Scientist: The target is a SAM domain-containing protein from Amniota: MRTPCPPSQPACPPPAGDKAPRDLELPDTHMQDLVGMGHYFLPSEPTKWNVDNVYEFIRSLPGCQEIAEEFRAQEIDGQALLLLKEDHLMSAMNIKLGPALKIYARISMLKDS

The starting nanobody, numbered sequentially along its chain, is: QVQLQESGGGLVQPGGSLRLSCAASGSSVSTNSVGWYRQAPGKQREPVAISPPSGMLLYAEPVKGRFTISRDNAQNKVYLQMNSLKPEDTAVYYCWLRDSRYYEESWGQGTQVTVSS

A model of the two together, with the target as the first chain:
Amino acid sequence: MRTPCPPSQPACPPPAGDKAPRDLELPDTHMQDLVGMGHYFLPSEPTKWNVDNVYEFIRSLPGCQEIAEEFRAQEIDGQALLLLKEDHLMSAMNIKLGPALKIYARISMLKDS
Amino acid sequence: QVQLQESGGGLVQPGGSLRLSCAASGSSVSTNSVGWYRQAPGKQREPVAISPPSGMLLYAEPVKGRFTISRDNAQNKVYLQMNSLKPEDTAVYYCWLRDSRYYEESWGQGTQVTVSS
């Protein structure tokens, strides 16, 4: 959730102390597609997430890989993400009830942070 | 360079209406995300309404049903129709545009809305 780096920076690298697995850390843009590393450049505050950050956040949720493509297609950034309601998820984005409830619950947890 | 110019703010009584207008230059409102944010004294700037290029309309809960965001692609403008205004809506309102290619944000200088008896 919160990274251990100082909060004064707008974005921070992953914690270096426990070394990310080298097999998961690639030298370039492949990091954006890494399984299990979807939070690599994710700002600590969801309101600062760009469209790609939201995409990776949704993609990291169980069973939401295809759903994440819809979030990117709708250009949902962190500010828009926090305004989404169940009816947007189900009606406008055509997400089935089960996944929609899980996503909405995770969005609600971000708002309580 | 993208420039946003708001107009339409002012003093209004509770229950009244205002329409804010935002003229954009240097970028198209039809192909980018647009929105309105507000900042009340002593508070952080918060989103009021956001519309991505797909046309979805997202509203903050306190304004849902009372405010409507819209675009005029021909005049390259964004509007915020504000109805049933409450004192809690008193704030500086900012037009916002985010470029869809680079996700660079542009902001207007803000227009004051004051809802008071």
């Amino acid at each position: 959730m919160r990274t251990p780096c100082p909060p004064s920076q707008p974005a921070c690298p992953p914690p270096a102390g426990d070394k990310a697995p080298r097999d998961l850390e690639l030298p370039d843009t492949h990091m954006q597609d890494l399984v299990g590393m979807g939070h690599y450049f994710l700002p600590s505050e969801p309101t600062k997430w760009n469209v790609d950050n939201v995409y990776e956040f949704i993609r990291s949720l169980p069973g939401c890989q295809e759903i994440a493509e819809e979030f990117r297609a709708q250009e949902i950034d962190g500010q828009a993400l926090l305004l989404l309601k169940e009816d947007h998820l189900m009606s406008a984005m055509n997400i089935k009830l089960g996944p929609a409830l899980k996503i909405y619950a995770r969005i609600s947890m971000l708002k309580d942070s | 360079q993208v420039q946003l110019q708001e107009s339409g703010g002012g003093l209004v009584q509770p229950g009244g209406s205002l329409r804010l207008s935002c003229a954009a230059s240097g970028s198209s409102v039809s192909t980018n995300s647009v929105g309105w944010y507000r900042q009340a004294p002593g508070k952080q700037r918060e989103p009021v309404a956001i519309s991505p290029p797909s046309g979805m309309l997202l509203y903050a809960e306190p304004v849902k049903g009372r405010f409507t965001i819209s675009r005029d692609n021909a005049q390259n403008k964004v509007y915020l129709q504000m109805n049933s205004l409450k004192p809690e809506d008193t704030a500086v309102y900012y037009c916002w545009l985010r470029d869809s290619r680079y996700y660079e944000e542009s902001w207007g200088q803000g227009t004051q809305v004051t809802v008071s008896s």

Colleague: All structures and binding effects here are computed, not measured.

Scientist: What does R98L do? In the binder's CDR3, Arg98 packs against the target's Asp77, forms a salt bridge with it and hydrogen-bonds to the Glu75 backbone.

Colleague: This mutant is predicted to bind much more weakly, with no reliable pose. Leucine has neither the charge nor the side-chain hydrogen-bond donors that this acidic loop probably needs.

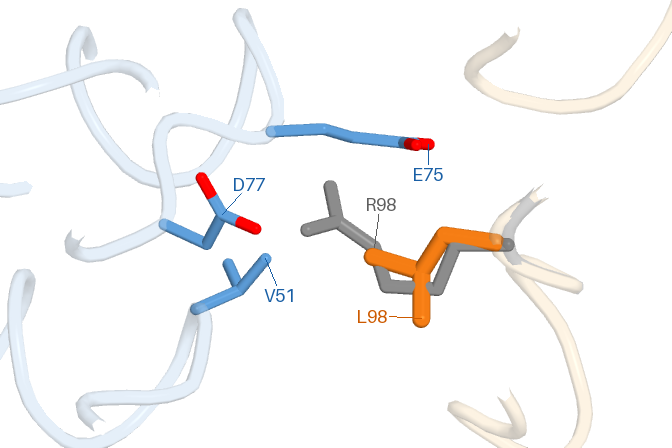
R98L beside the target's Val51, Glu75 and Asp77, with the old side chain gray, the new one orange and target residues blue. The close-ups each come from a single predicted structure, whose polar contacts are dashed; some don't hold up in repeat predictions, and the text doesn't count them.

Scientist: And M56A with Y103M? Met56 in CDR2 rests against the target's Gln74, His88, Ala92 and Met93, while Tyr103 in CDR3 touches Val51.

Colleague: The pair is predicted to impair binding severely, leaving the placement uncertain. Alanine's short reach or the missing aromatic ring could be responsible.

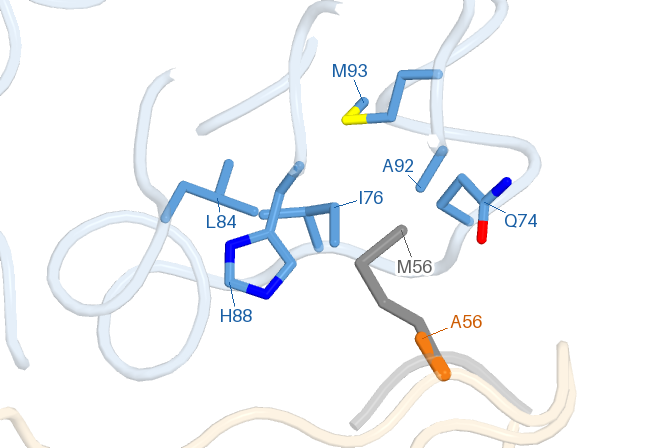
M56A near the target's Gln74, His88, Ala92 and Met93.

Scientist: What about P52L and Y59R, both in CDR2? Pro52 only grazes the target's Gln74, and Tyr59 its Leu83.

Colleague: This mutant is predicted to bind more tightly and becomes the template. Leu52 brushes the target's Gln74, Glu75 and Ile76, Arg59 stays peripheral, and the binder's Ile50 loses its packing against Ala80. These contacts don't explain the gain.

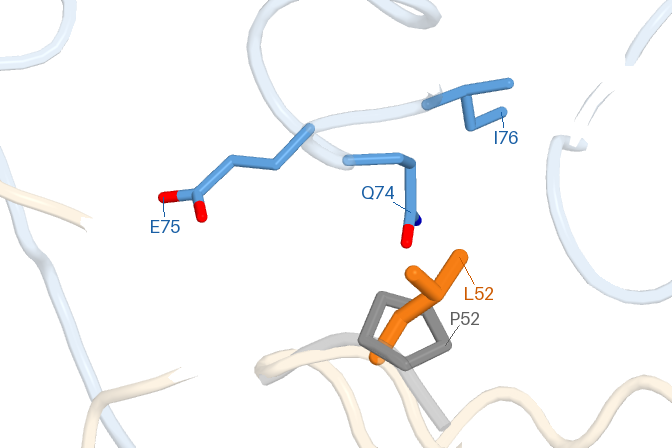
P52L with the target's Gln74, Glu75 and Ile76.

Scientist: Then R59Y reverses one mutation, where Arg59 hardly reaches the target's Leu83.

Colleague: That is predicted to improve binding, so it is the new template, carrying only P52L. Tyr59 is just as peripheral, so the reason is unclear, but the earlier gain evidently comes from Leu52.

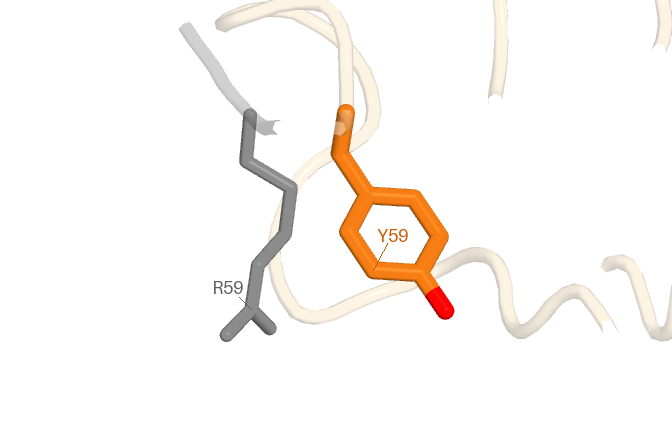
R59Y, with no target residue close enough to draw.

Scientist: How do V34T and M56L fare? Val34 in CDR1 has no consistent target contact, while Met56 spans the target's Gln74, His88, Ala92 and Met93.

Colleague: The mutant is predicted to bind more weakly. Thr34 makes no lasting contact either, Leu56 keeps only His88 and Ala92, and the binder's Leu57 loses its backbone hydrogen bond to His88. Branched leucine may lack methionine's flexible reach, though V34T could contribute.

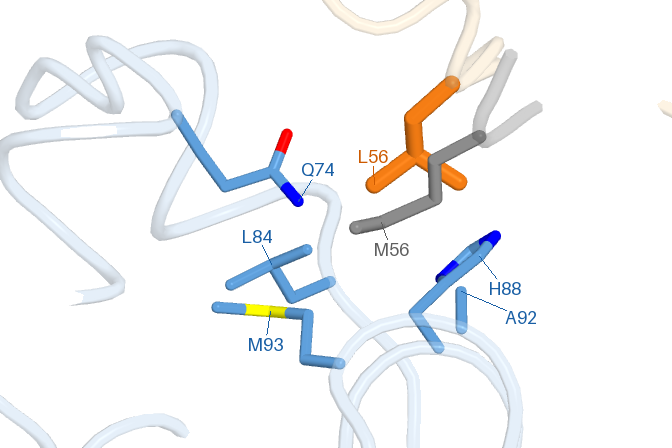
M56L among the target's Gln74, His88, Ala92 and Met93.

Scientist: And S33P? Ser33 in CDR1 just brushes the target's Glu75.

Colleague: It is predicted to impair binding greatly, and no dependable pose emerges. So faint a contact doesn't explain that; proline may distort the backbone.

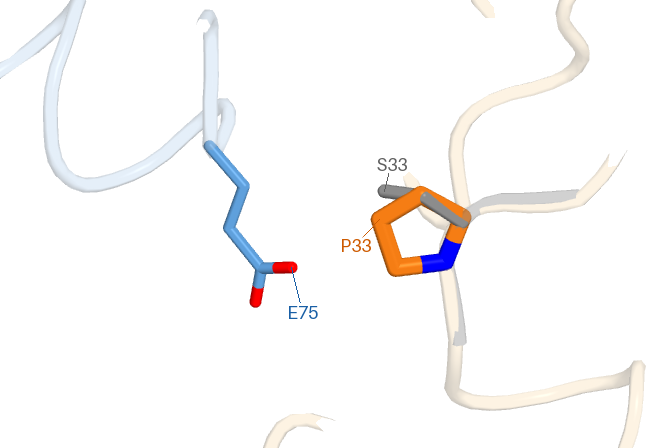
S33P near the target's Glu75.

Scientist: What of E105D? Glu105 in CDR3 sits close to the target's Asp77, another negative charge.

Colleague: This mutant is predicted to bind far more weakly. Asp105 grazes the target's Gln79, which gains a hydrogen bond from the binder's Tyr37. However, Arg98 and Ser100 lose their hydrogen bonds to Glu75, and Arg98 its packing on Asp77. The shorter acid may unsettle CDR3.

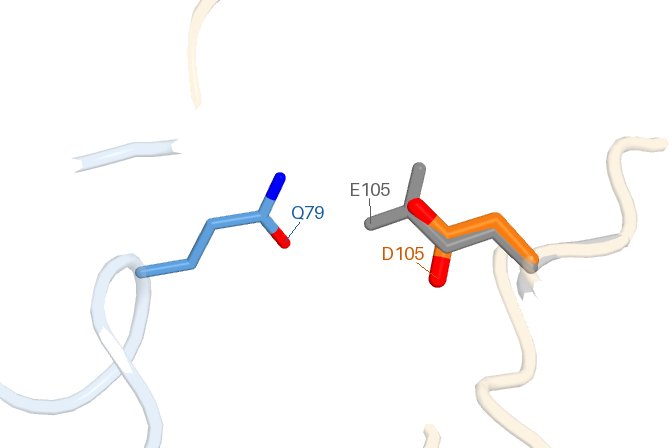
E105D with the target's Gln79.

Scientist: How about R98Y, replacing the arginine that holds the target's Glu75 and Asp77?

Colleague: Binding is predicted to be much weaker, with no trustworthy pose. Tyrosine can donate a hydrogen bond, but presumably cannot make up for the salt bridge.

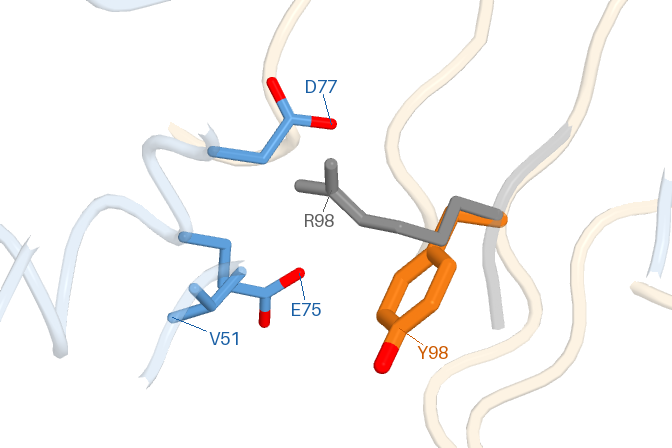
R98Y beside the target's Val51, Glu75 and Asp77.

Scientist: Take L58I with S100N. Leu58 in CDR2 nestles among the target's Ala80, Leu83, Leu84 and His88; Ser100 in CDR3 hydrogen-bonds to Glu75.

Colleague: Together they are predicted to impair binding sharply. The binder shifts, Ile58 keeps only Leu83 and Leu84, Asn100 merely grazes Glu75, and Met56 leaves Gln74. Isoleucine's branch near the backbone may fit poorly, or asparagine may misplace the hydrogen bond.

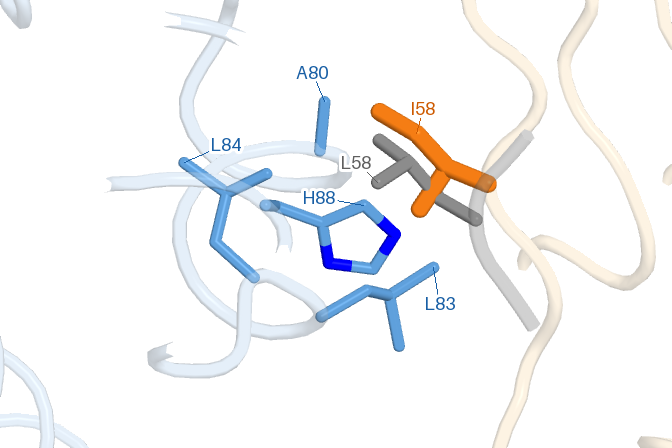
L58I among the target's Ala80, Leu83, Leu84 and His88.

Scientist: And L58I with S33Y? Leu58 fills that same patch, and Ser33 lightly touches the target's Glu75.

Colleague: The mutant is predicted to bind much more weakly, without a settled pose. Isoleucine is again a suspect, but bulky Tyr33 could also crowd the interface.

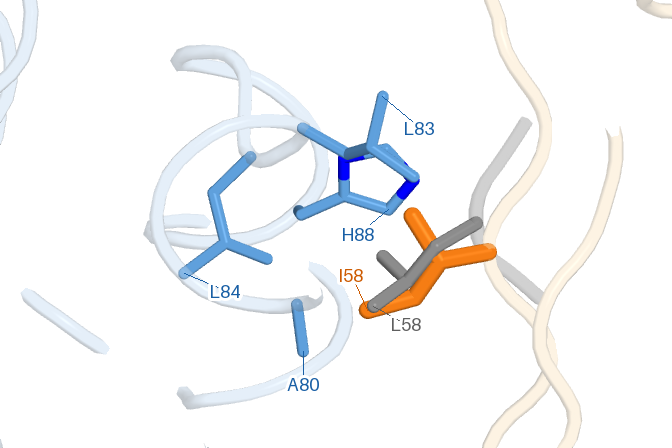
L58I with the target's Ala80, Leu83, Leu84 and His88.

Scientist: What happens with L52Y and Y59D? Leu52 skims the target's Gln74, Glu75 and Ile76, and Tyr59 its Leu83.

Colleague: They are predicted to impair binding heavily. Tyr52 packs against Ile76, Asp59 remains marginal, and the binder's Tyr37 hydrogen-bonds to Gln79. But Ile50 loses Leu83 and Met56 loses His88, so the ring or the new charge may displace CDR2.

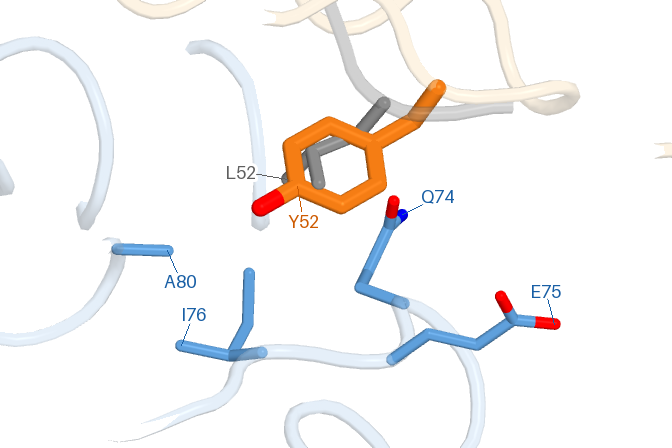
L52Y with the target's Gln74, Glu75, Ile76 and Ala80.

Scientist: What about L58W, where leucine meets the target's Ala80, Leu83, Leu84 and His88?

Colleague: This mutant is predicted to bind far more weakly and cannot be placed reliably. Tryptophan is probably too large for a patch that seems to select shape as well as hydrophobicity.

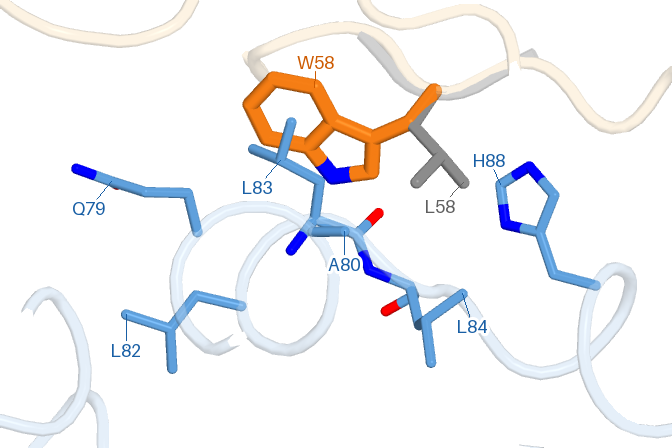
L58W among the target's Ala80, Leu83, Leu84 and His88.

Scientist: And R98G, at the arginine bridging the target's Glu75 and Asp77?

Colleague: It is predicted to impair binding severely, with the pose unresolved. Glycine offers no side chain to the acidic loop, which likely removes an anchor.

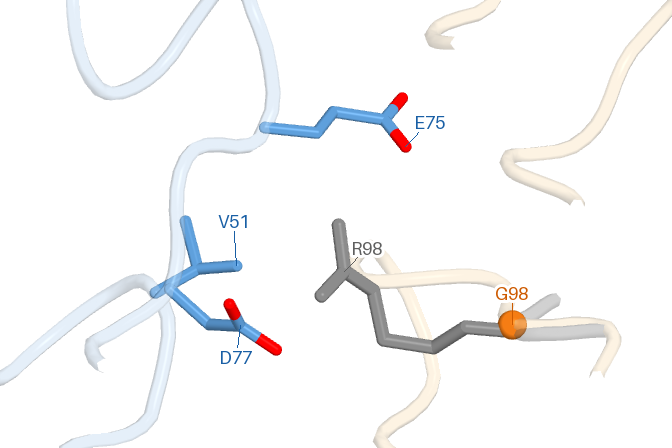
R98G near the target's Val51, Glu75 and Asp77.

Scientist: How about S54G with R98K? Ser54 in CDR2 hydrogen-bonds to the target's Gln74, and Arg98 engages Glu75 and Asp77.

Colleague: Much weaker binding is predicted, with no convincing pose. Lysine keeps the charge but may not reproduce arginine's branched hydrogen bonding. Glycine also removes a hydroxyl, so the two effects can't be separated.

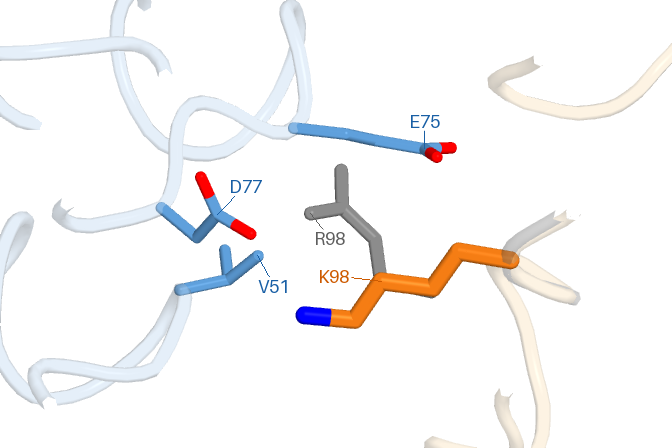
R98K beside the target's Val51, Glu75 and Asp77.

Scientist: And L52V with Y103F? Leu52 brushes the target's Gln74, Glu75 and Ile76; the template's Tyr103 lies against Val51 and Glu75.

Colleague: This mutant is predicted to bind far more weakly, and its position is uncertain. Valine's shorter reach or the loss of tyrosine's hydroxyl may matter.

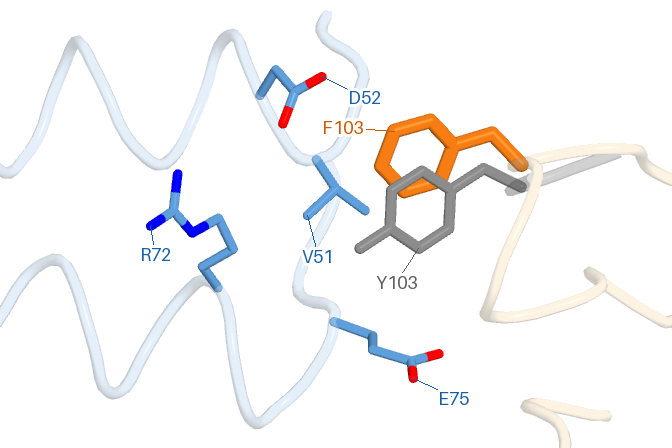
Y103F with the target's Val51, Asp52, Arg72 and Glu75.

Scientist: What do I50L and W96Y do? Ile50 in CDR2 contacts the target's Ala80 and Leu83 in the template, and Trp96 in CDR3 grazes Asp77.

Colleague: They are predicted to impair binding. Both new residues keep those contacts, while the binder's Met56 loses Ala92. A subtle repacking is possible, but the cause is unclear.

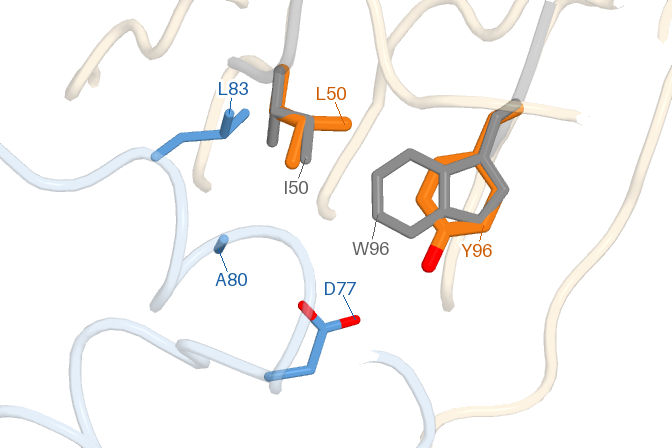
I50L and W96Y with the target's Asp77, Ala80 and Leu83.

Scientist: And R98N, in place of the arginine gripping the target's Glu75 and Asp77?

Colleague: The mutant is predicted to bind much more weakly, with no reliable pose. Asparagine is polar but short and neutral, suggesting that polarity alone is insufficient.

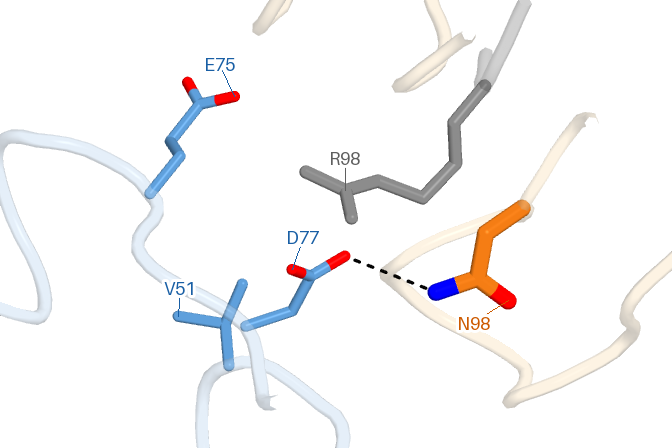
R98N near the target's Val51, Glu75 and Asp77.

Scientist: Which design comes out best?

Colleague: The template carrying P52L alone, which has a confidently modelled interface and is predicted to bind much more tightly than the start: QVQLQESGGGLVQPGGSLRLSCAASGSSVSTNSVGWYRQAPGKQREPVAISLPSGMLLYAEPVKGRFTISRDNAQNKVYLQMNSLKPEDTAVYYCWLRDSRYYEESWGQGTQVTVSS

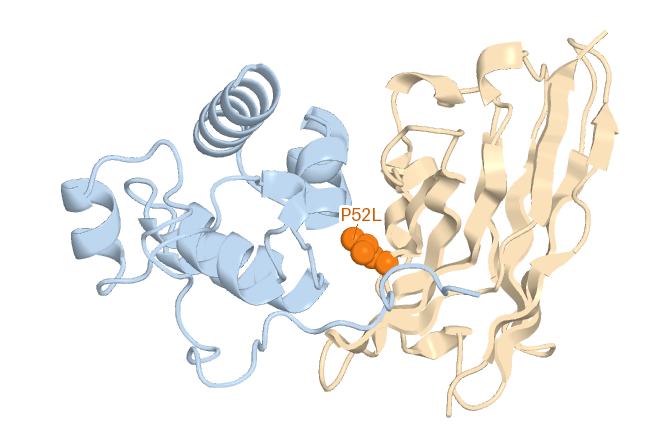
The final complex, with the target pale blue, the binder pale orange and the side chain that differs from the start as orange spheres.

Scientist: So what does this target want from a binder?

Colleague: The predictions favor arginine at binder position 98, facing the target's Glu75 and Asp77, with Ser100 and Tyr103 alongside. On the target's patch of Ala80, Leu83, Leu84, His88, Ala92 and Met93, they favor well-fitted hydrophobic side chains: Ile50, flexible Met56 and Leu58. Leucine is preferred to proline at 52, despite its light contacts.

Around these, the binder's framework Tyr37 and Pro47 pack against the target's Gln79, Glu61 pairs with Lys85, Ser54 hydrogen-bonds to Gln74, and the Leu57 backbone to His88.

The predictions argue against replacing Arg98, putting tryptophan at 58 or proline at 33, and shortening Glu105, even though it sits near a like charge. The preferences at 50, 54, 56, 100 and 103 are less certain, because those positions change only in paired mutations.